Scientist: The target is a SET domain-containing protein from Bacteroidota, possibly just one domain of it, and the binder is a 65-residue minibinder.

Target: MPHKKLLEELQTETYVTLKGSPIHGIGVFAIMNIPKGTRNIFSKGMGEWIKVPISEVENLPEHSRSLIETYCLFDEENYFVPEYGFKMIDPVIYLNHSSTPNIISINDGEEFEAIVDILPGQELLINYGSIVDGMEGYNDFV

Starting binder: SKLEILREDLAKVEKSIRETIAKIKKWAKEGKDDSAYKIFVARRKLALAQKFAVLLEKKIEAVLQ

This is the structural model for those sequences.
């Protein structure tokens, strides 16, 4: 039953929040202990995508248009916009970089794994090189 | 040199960005099956790669000062 699974997730598997980061901008922070090896840290999707003609996007308020133009894909005719708009935010896009990360990307961002125990209040950090082929293990000391 | 390494790294990231955008446009045009899932995952990669490019651009600017 979907209701029971949702409650279980909210009780034991809601791991992160967003807040201001001393490193840069907004960061992703643990709100409970995240044991080494944990992989179900982030969502697996954000719902369906809705085709919105470019001309309709151009007629939206600047704030909404800016979000679509920044975060949504498009072809010659349409933007592809999440069906619930931007009320559903994927925390992954706020991950900050470290050359000494505490999470790694699995399958090019399909999943993310904690590589050490992450305590409540600690920021989740990824090496951005891990999402670009040929840059695994990128080192900030250049 | 440090600058050459940074520019090579930035070029790799920029290539990854272009390739990811191309894949996402292809999947959006094909539509359906698991296209929404693939696009969702690729958008994560794109967002982080764009942030990586900005980080590298700032490192290049610091070297040029």
């Amino acid at each position: 039953m979907p209701h029971k699974k949702l409650l279980e997730e909210l009780q034991t598997e809601t791991y992160v929040t967003l807040k201001g980061s001393p490193i840069h901008g907004i960061g992703v922070f643990a709100i409970m202990n995240i044991p080494k090896g944990t992989r179900n840290i982030f969502s697996k999707g954000m719902g369906e995508w809705i085709k919105v003609p470019i001309s309709e996007v151009e007629n939206l308020p600047e704030h909404s248009r800016s979000l679509i133009e920044t975060y949504c894909l498009f072809d010659e005719e349409n933007y592809f916009v999440p069906e619930y708009g931007f009320k559903m935010i994927d925390p992954v896009i706020y991950l900050n970089h470290s050359s000494t990360p505490n999470i790694i990307s699995i399958n090019d961002g399909e999943e993310f794994e904690a590589i050490v125990d992450i305590l409540p209040g600690q920021e989740l950090l990824i090496n951005y090189g891990s999402i670009v082929d040929g840059m695994e293990g990128y080192n900030d000391f250049v | 040199s440090k600058l050459e390494i940074l520019r090579e790294d930035l070029a790799k990231v920029e290539k990854s960005i272009r390739e990811t955008i191309a894949k996402i446009k292809k999947w959006a045009k094909e539509g359906k099956d698991d296209s929404a899932y693939k696009i969702f995952v690729a958008r994560r990669k794109l967002a982080l790669a764009q942030k990586f490019a900005v980080l590298l651009e700032k490192k290049i600017e610091a070297v040029l000062q």

What does the site look like?

Colleague: The binder's two helices lie across a target surface running from W49 and L73, past acidic D90 and hydrophobic I93, to Y128, M135 and Y138. Every structure and effect we discuss comes from a computed model of the interface, not from measurement.

Scientist: The first step is R43->H, in the binder's second helix. The arginine rests against the target's W49 and Y71 and hydrogen-bonds to the Y71 backbone. What happens?

Colleague: Predicted affinity increases, and this becomes the working design. The histidine makes no consistent target contact, so contacts don't explain the gain.

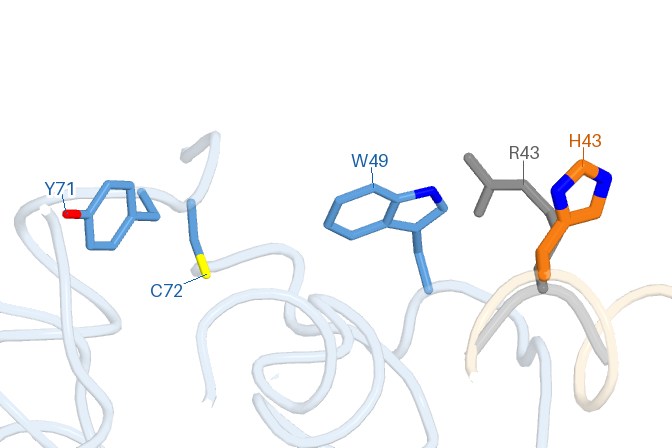
R43->H near the target's W49, Y71 and C72, with the old side chain gray, the new one orange and target residues blue. These views use one predicted model apiece and draw its polar contacts as dashes; some don't hold up in repeat predictions, and the text doesn't count them.

Scientist: And K51->Y, in the same helix? The lysine hydrogen-bonds to the target backbone at I93, Y94 and L95 and lies against Y128.

Colleague: Predicted affinity decreases sharply. Tyrosine touches the target's Y128 and bonds to H24, but loses the backbone bonds. Lysine's flexible chain and ammonium tip probably suit clustered carbonyls much better than a rigid ring does.

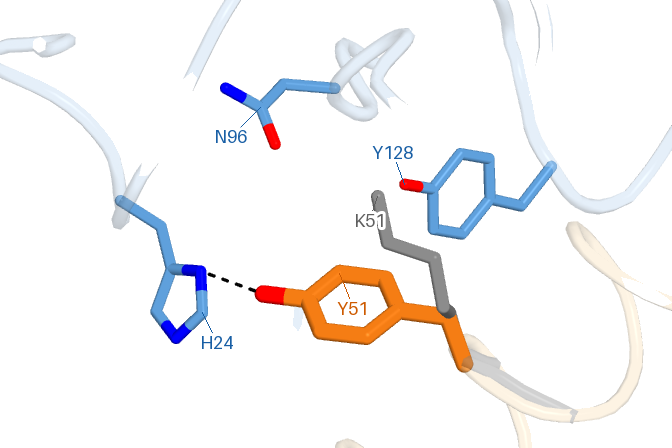
K51->Y with the target's H24, N96 and Y128.

Scientist: Next is R44->M + K45->E. The arginine forms a salt bridge with the target's D90, bonds to the backbone of S43, G109 and E110, and touches V92 and F112. The lysine pairs with the target's D108 and touches I131.

Colleague: There is a large decrease in predicted affinity, and the binder can no longer be placed reliably. Removing positive charges and adding a negative one probably suits this acidic patch badly, though neither mutation is isolated.

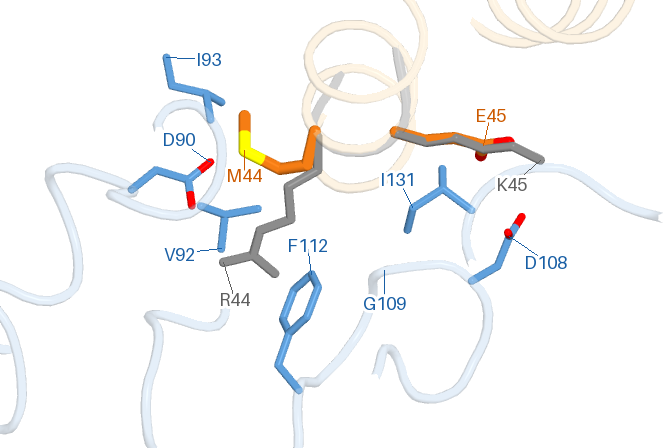
R44->M + K45->E on the earlier pose, with the target's D90, V92, D108 and I131.

Scientist: What about Y37->H? The tyrosine contacts and hydrogen-bonds to the target's E110.

Colleague: Predicted affinity is about the same, so the working design stands. Histidine keeps that bond and adds one to the target's K44 backbone, apparently an even substitute.

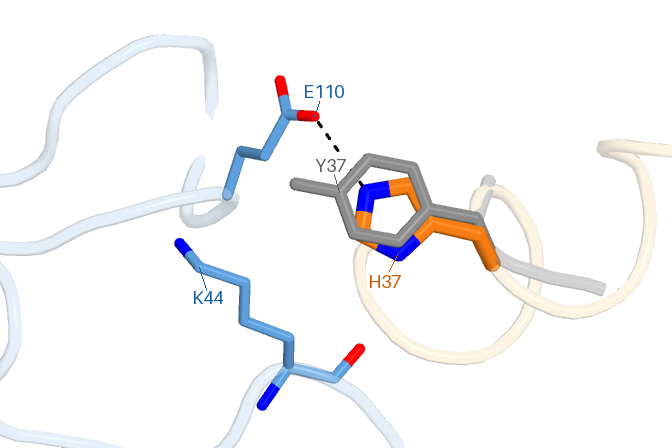
Y37->H with the target's K44 and E110.

Scientist: F40->K replaces a ring lying against the target's K44, G45 and D90. Does that matter?

Colleague: Predicted affinity hardly moves, and the mutation isn't kept. Lysine touches the target's G45 and M46 and bonds to the G45 backbone, suggesting this loop doesn't require an aromatic partner.

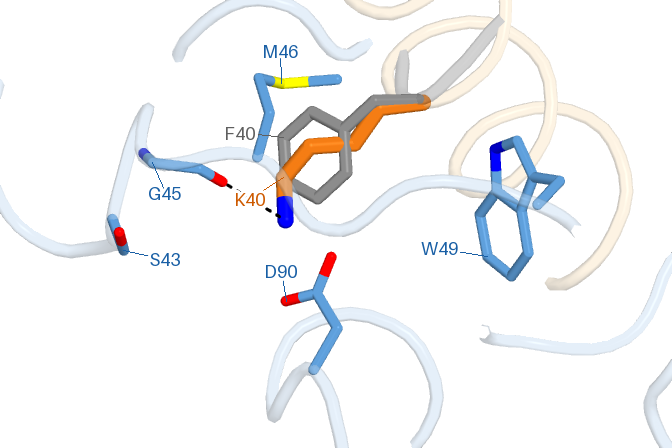
F40->K with the target's G45, M46 and D90.

Scientist: Now K12->R + K45->N. K12, in the binder's first helix, touches the target's M135, while K45 meets D108 and I131.

Colleague: The pair decreases predicted affinity. Arginine still touches M135, while asparagine has just a bond to the D108 backbone. Losing lysine's reach and charge may contribute, but the mutations can't be separated.

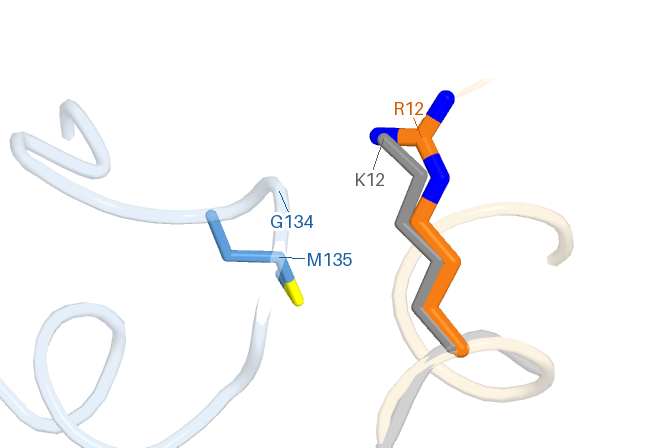
K12->R with the target's G134 and M135.

Scientist: And K45->F alone, replacing that same partner of the target's D108 and I131?

Colleague: Predicted affinity decreases. The ring settles against the target's I131 and V132 but can't pair with D108, and the binder's S16 loses V132. A long, charged side chain seems to suit this border between acidic and hydrophobic surface better.

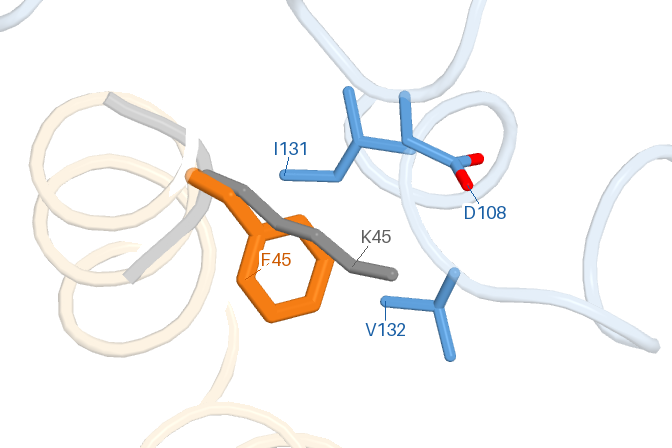
K45->F with the target's D108, I131 and V132.

Scientist: What does K12->N + R44->K do? K12 touches the target's M135, and R44 has its D90 salt bridge and backbone bonds.

Colleague: It decreases predicted affinity greatly. Asparagine only grazes the target's V132 and M135. Lysine keeps S43, V92 and F112 but loses D90, G109 and E110. Arginine's broad, bond-donating head may matter beyond its charge, though position 12 could share the blame.

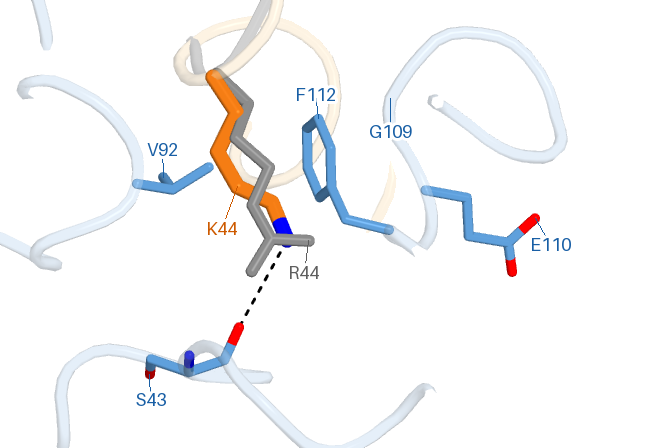
R44->K with the target's S43, V92, G109, E110 and F112.

Scientist: Then D9->N + R44->S? D9, in the first helix, also touches the target's M135, and R44 holds the same network around D90.

Colleague: A decrease in predicted affinity follows. Asparagine keeps M135, while serine manages only a hydrogen bond to D90, and the binder's Y37 loses its bond to E110. The reduced network is a plausible cause, though not an isolated one.

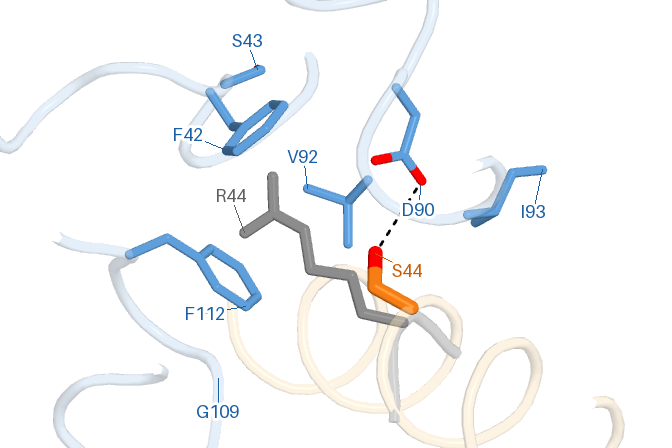
R44->S with the target's S43, D90, V92 and G109.

Scientist: How about K12->I + F40->Q? The old residues meet the target's M135 and its K44, G45 and D90, respectively.

Colleague: Predicted affinity increases, and both mutations join H43 in the working design. Isoleucine touches M135, while glutamine lightly brushes the target's S43 to M46, W49 and D90. A hydrophobic neighbor may suit the methionine, and an amide the polar loop, but neither gets sole credit.

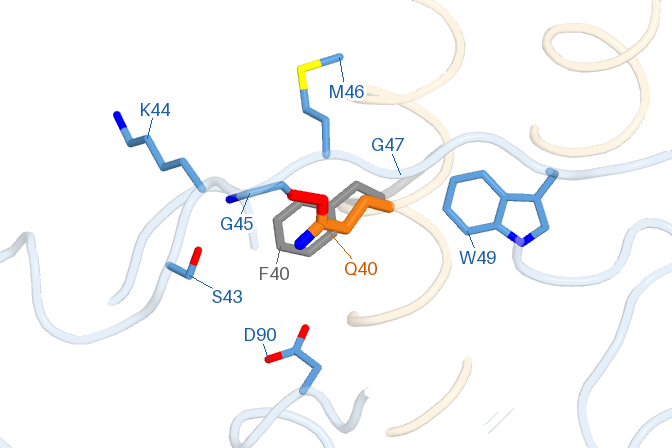
F40->Q with the target's S43 to G47, W49 and D90.

Scientist: Next, I24->S + F52->I. I24, in the first helix, skims the target's L73. F52, in the second, sits against Y128, G129, M135 and Y138.

Colleague: Predicted affinity decreases steeply. Serine touches the target's L73 and bonds to the F74 backbone. Isoleucine keeps Y128 and M135 but exchanges G129 and Y138 for V132 and F141, and other contacts shift. A flat ring may fill this patch better, though the serine could also hurt.

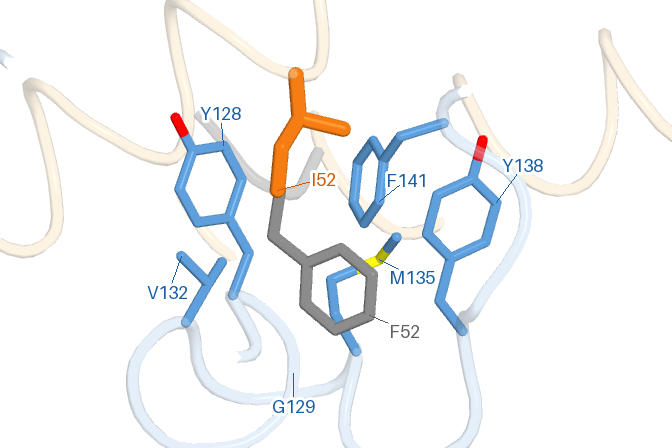
F52->I with the target's Y128, G129, M135, Y138 and F141.

Scientist: And S16->D, where the first helix meets the target's V132?

Colleague: Predicted affinity is essentially unchanged, so serine stays. Aspartate keeps V132 but sits near the target's like-charged D133. The binder's K45 trades its D108 salt bridge for a bond to the I131 backbone, so that bridge seems replaceable.

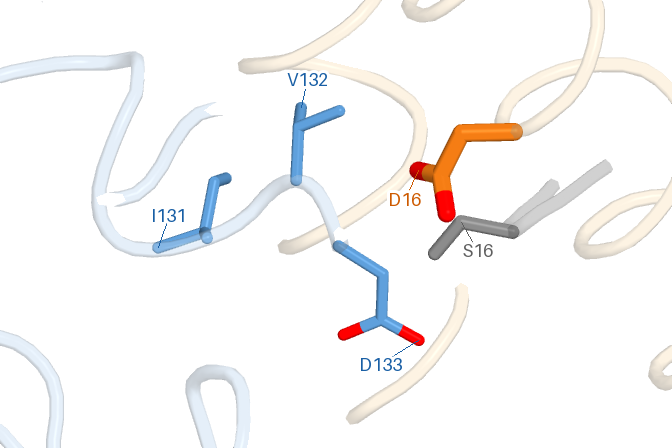
S16->D with the target's I131, V132 and D133.

Scientist: What of H43->R + A49->L? The histidine has faint contact with the target's W49 and Y71, and the alanine with I131 and V132.

Colleague: Together they decrease predicted affinity. Arginine meets W49 and leucine meets I131, while the binder's K51 loses a bond to Y128. This agrees with the earlier preference for histidine, though leucine's share is unknown.

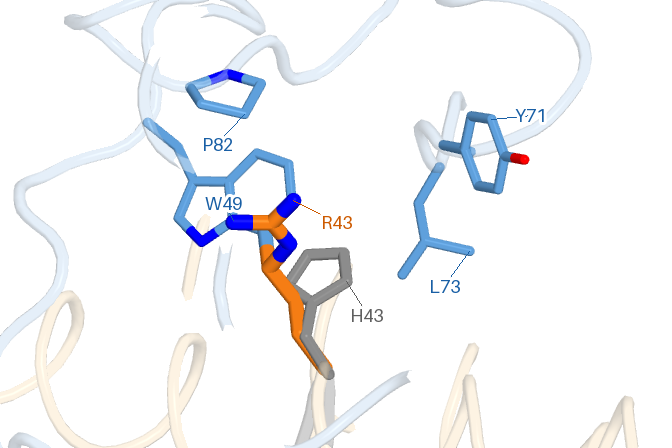
H43->R with the target's W49, Y71, L73 and P82.

Scientist: Now A36->P + Y37->H, near the start of the second helix. The alanine touches the target's W49, and the tyrosine bonds to E110.

Colleague: Predicted affinity holds about level, and neither is kept. Proline touches the target's E48 and histidine retains the E110 bond. Proline is often tolerated at a helix's beginning, which may apply here.

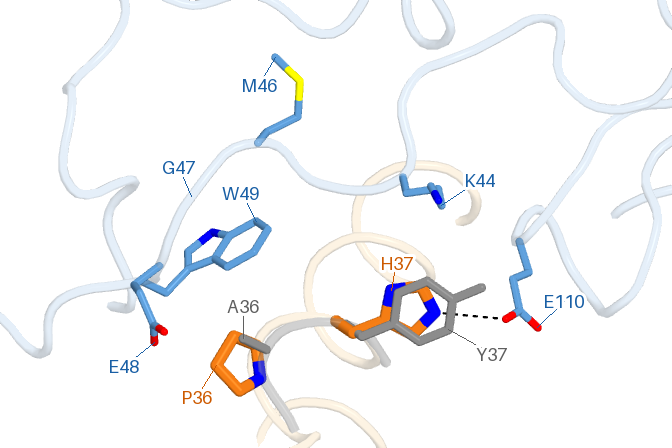
A36->P + Y37->H with the target's E48, W49 and E110.

Scientist: And A28->L + Y37->N? A28, late in the first helix, currently has no stable target contact, while Y37 bonds to the target's E110.

Colleague: This increases predicted affinity, and both enter the working design. Leucine reaches the target's W49 and F80, while asparagine gives up E110 and just brushes K44 and G45. Covering those aromatic rings is a likely benefit, although leucine isn't tested alone.

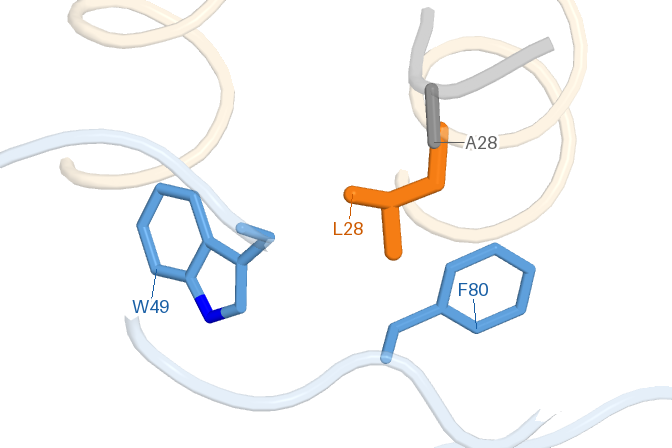
A28->L with the target's W49 and F80.

Scientist: K58->T changes a residue late in the second helix that grazes the target's H24. Any effect?

Colleague: Predicted affinity stays much the same, and lysine remains. Threonine has no lasting target contact, so this edge probably contributes little.

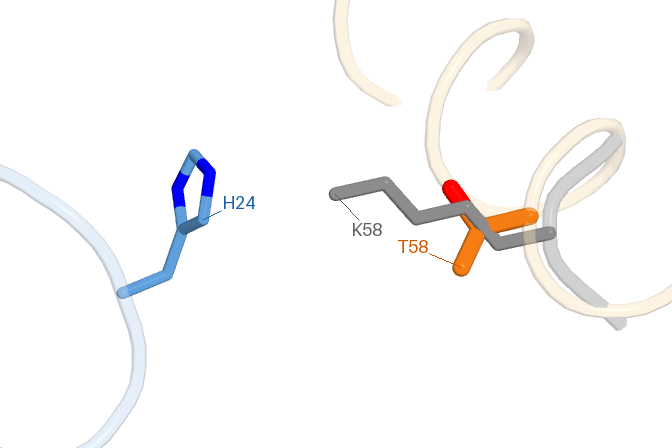
K58->T with the target's H24.

Scientist: What about K29->L + A47->V? The lysine lightly touches the target's K51, D75 and E76, and the alanine sits against I93.

Colleague: Predicted affinity decreases. Leucine only skims D75, and valine still meets I93. Either losing a positive charge near acidic residues or putting a branched side chain into a close helical contact could be responsible.

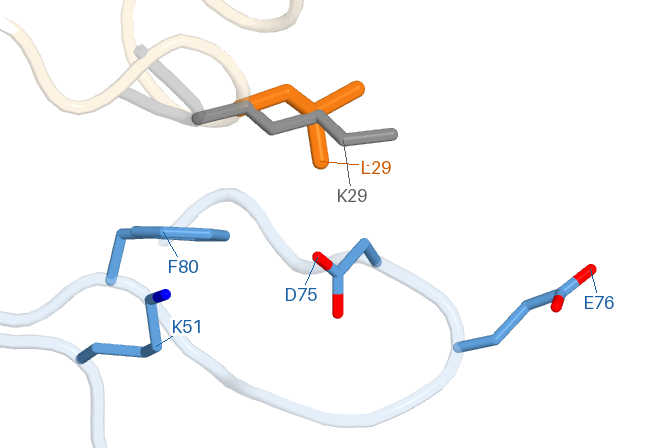
K29->L with the target's K51, D75, E76 and F80.

Scientist: And D33->A + I39->L? D33 lies in the binder's loop without a regular target partner, and I39 touches the target's W49.

Colleague: The result is a decrease in predicted affinity. Alanine finds no partner and leucine keeps W49, but the binder's S16, I21 and K25 lose the target's V132, L73 and F74, respectively. The first helix may shift, though which mutation would cause that is unclear.

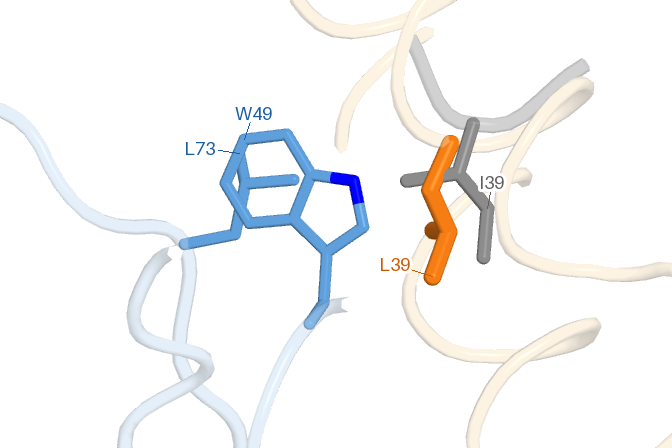
I39->L with the target's W49 and L73.

Scientist: Then I12->Y + K51->W. I12 touches the target's M135, and K51 bonds to Y128 and the backbone of I93 and L95.

Colleague: Predicted affinity decreases. Tyrosine keeps M135, adds V132 and bonds to the D133 backbone. Tryptophan touches the target's H24 and Y128 and keeps the I93 bond, but loses those to L95 and Y128. That fits a preference for lysine at 51, though the tyrosine may contribute.

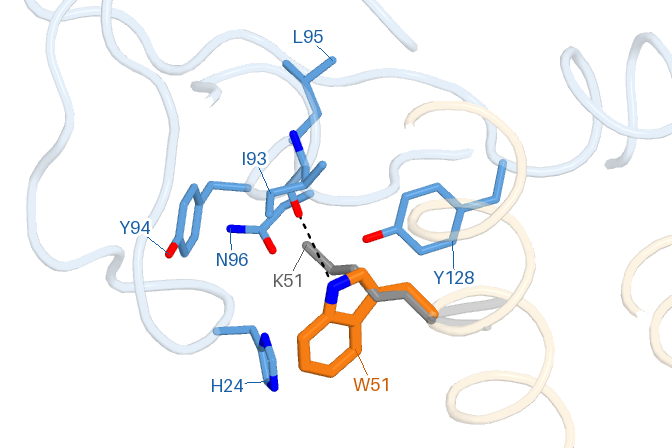
K51->W with the target's H24, I93, L95 and Y128.

Scientist: Which design is best overall?

Colleague: The one carrying K12->I + A28->L + Y37->N + F40->Q + R43->H. Its interface is modelled confidently, and its predicted affinity increases greatly over the start.

Final binder: SKLEILREDLAIVEKSIRETIAKIKKWLKEGKDDSANKIQVAHRKLALAQKFAVLLEKKIEAVLQ

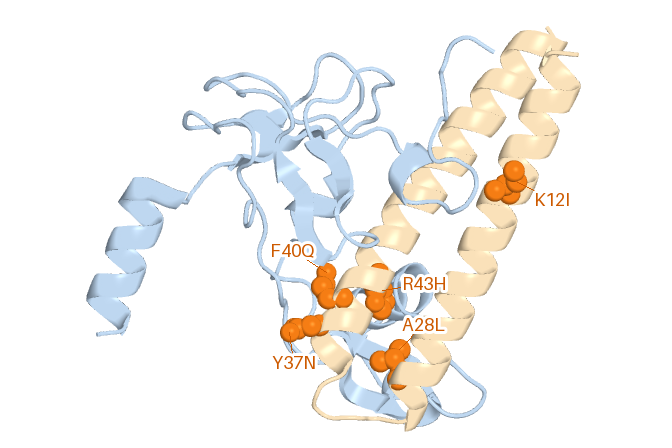
The final complex, with the target pale blue, the binder pale orange and changed side chains as orange spheres.

Scientist: So what does this target want from a binder?

Colleague: The predictions favor lysine at binder position 51, bonding to the target's backbone at I93 and L95, and arginine at 44, paired with D90. They also favor phenylalanine at 52 against the target's Y128 and Y138, although the evidence for 44 and 52 comes from paired mutations. Histidine is preferred to arginine at 43, and lysine to phenylalanine at 45, even though the final model lacks the D108 salt bridge.

Around that core, the favored combinations put aliphatic side chains at 12, against the target's M135, and at 28, against W49 and F80, with polar amides at 37 and 40. Positions 16 and 58 tolerate the changes tried. The predictions argue against rings at 45 or 51, replacing R44, and stripping positive charge from the face that meets the target's D90 and D108.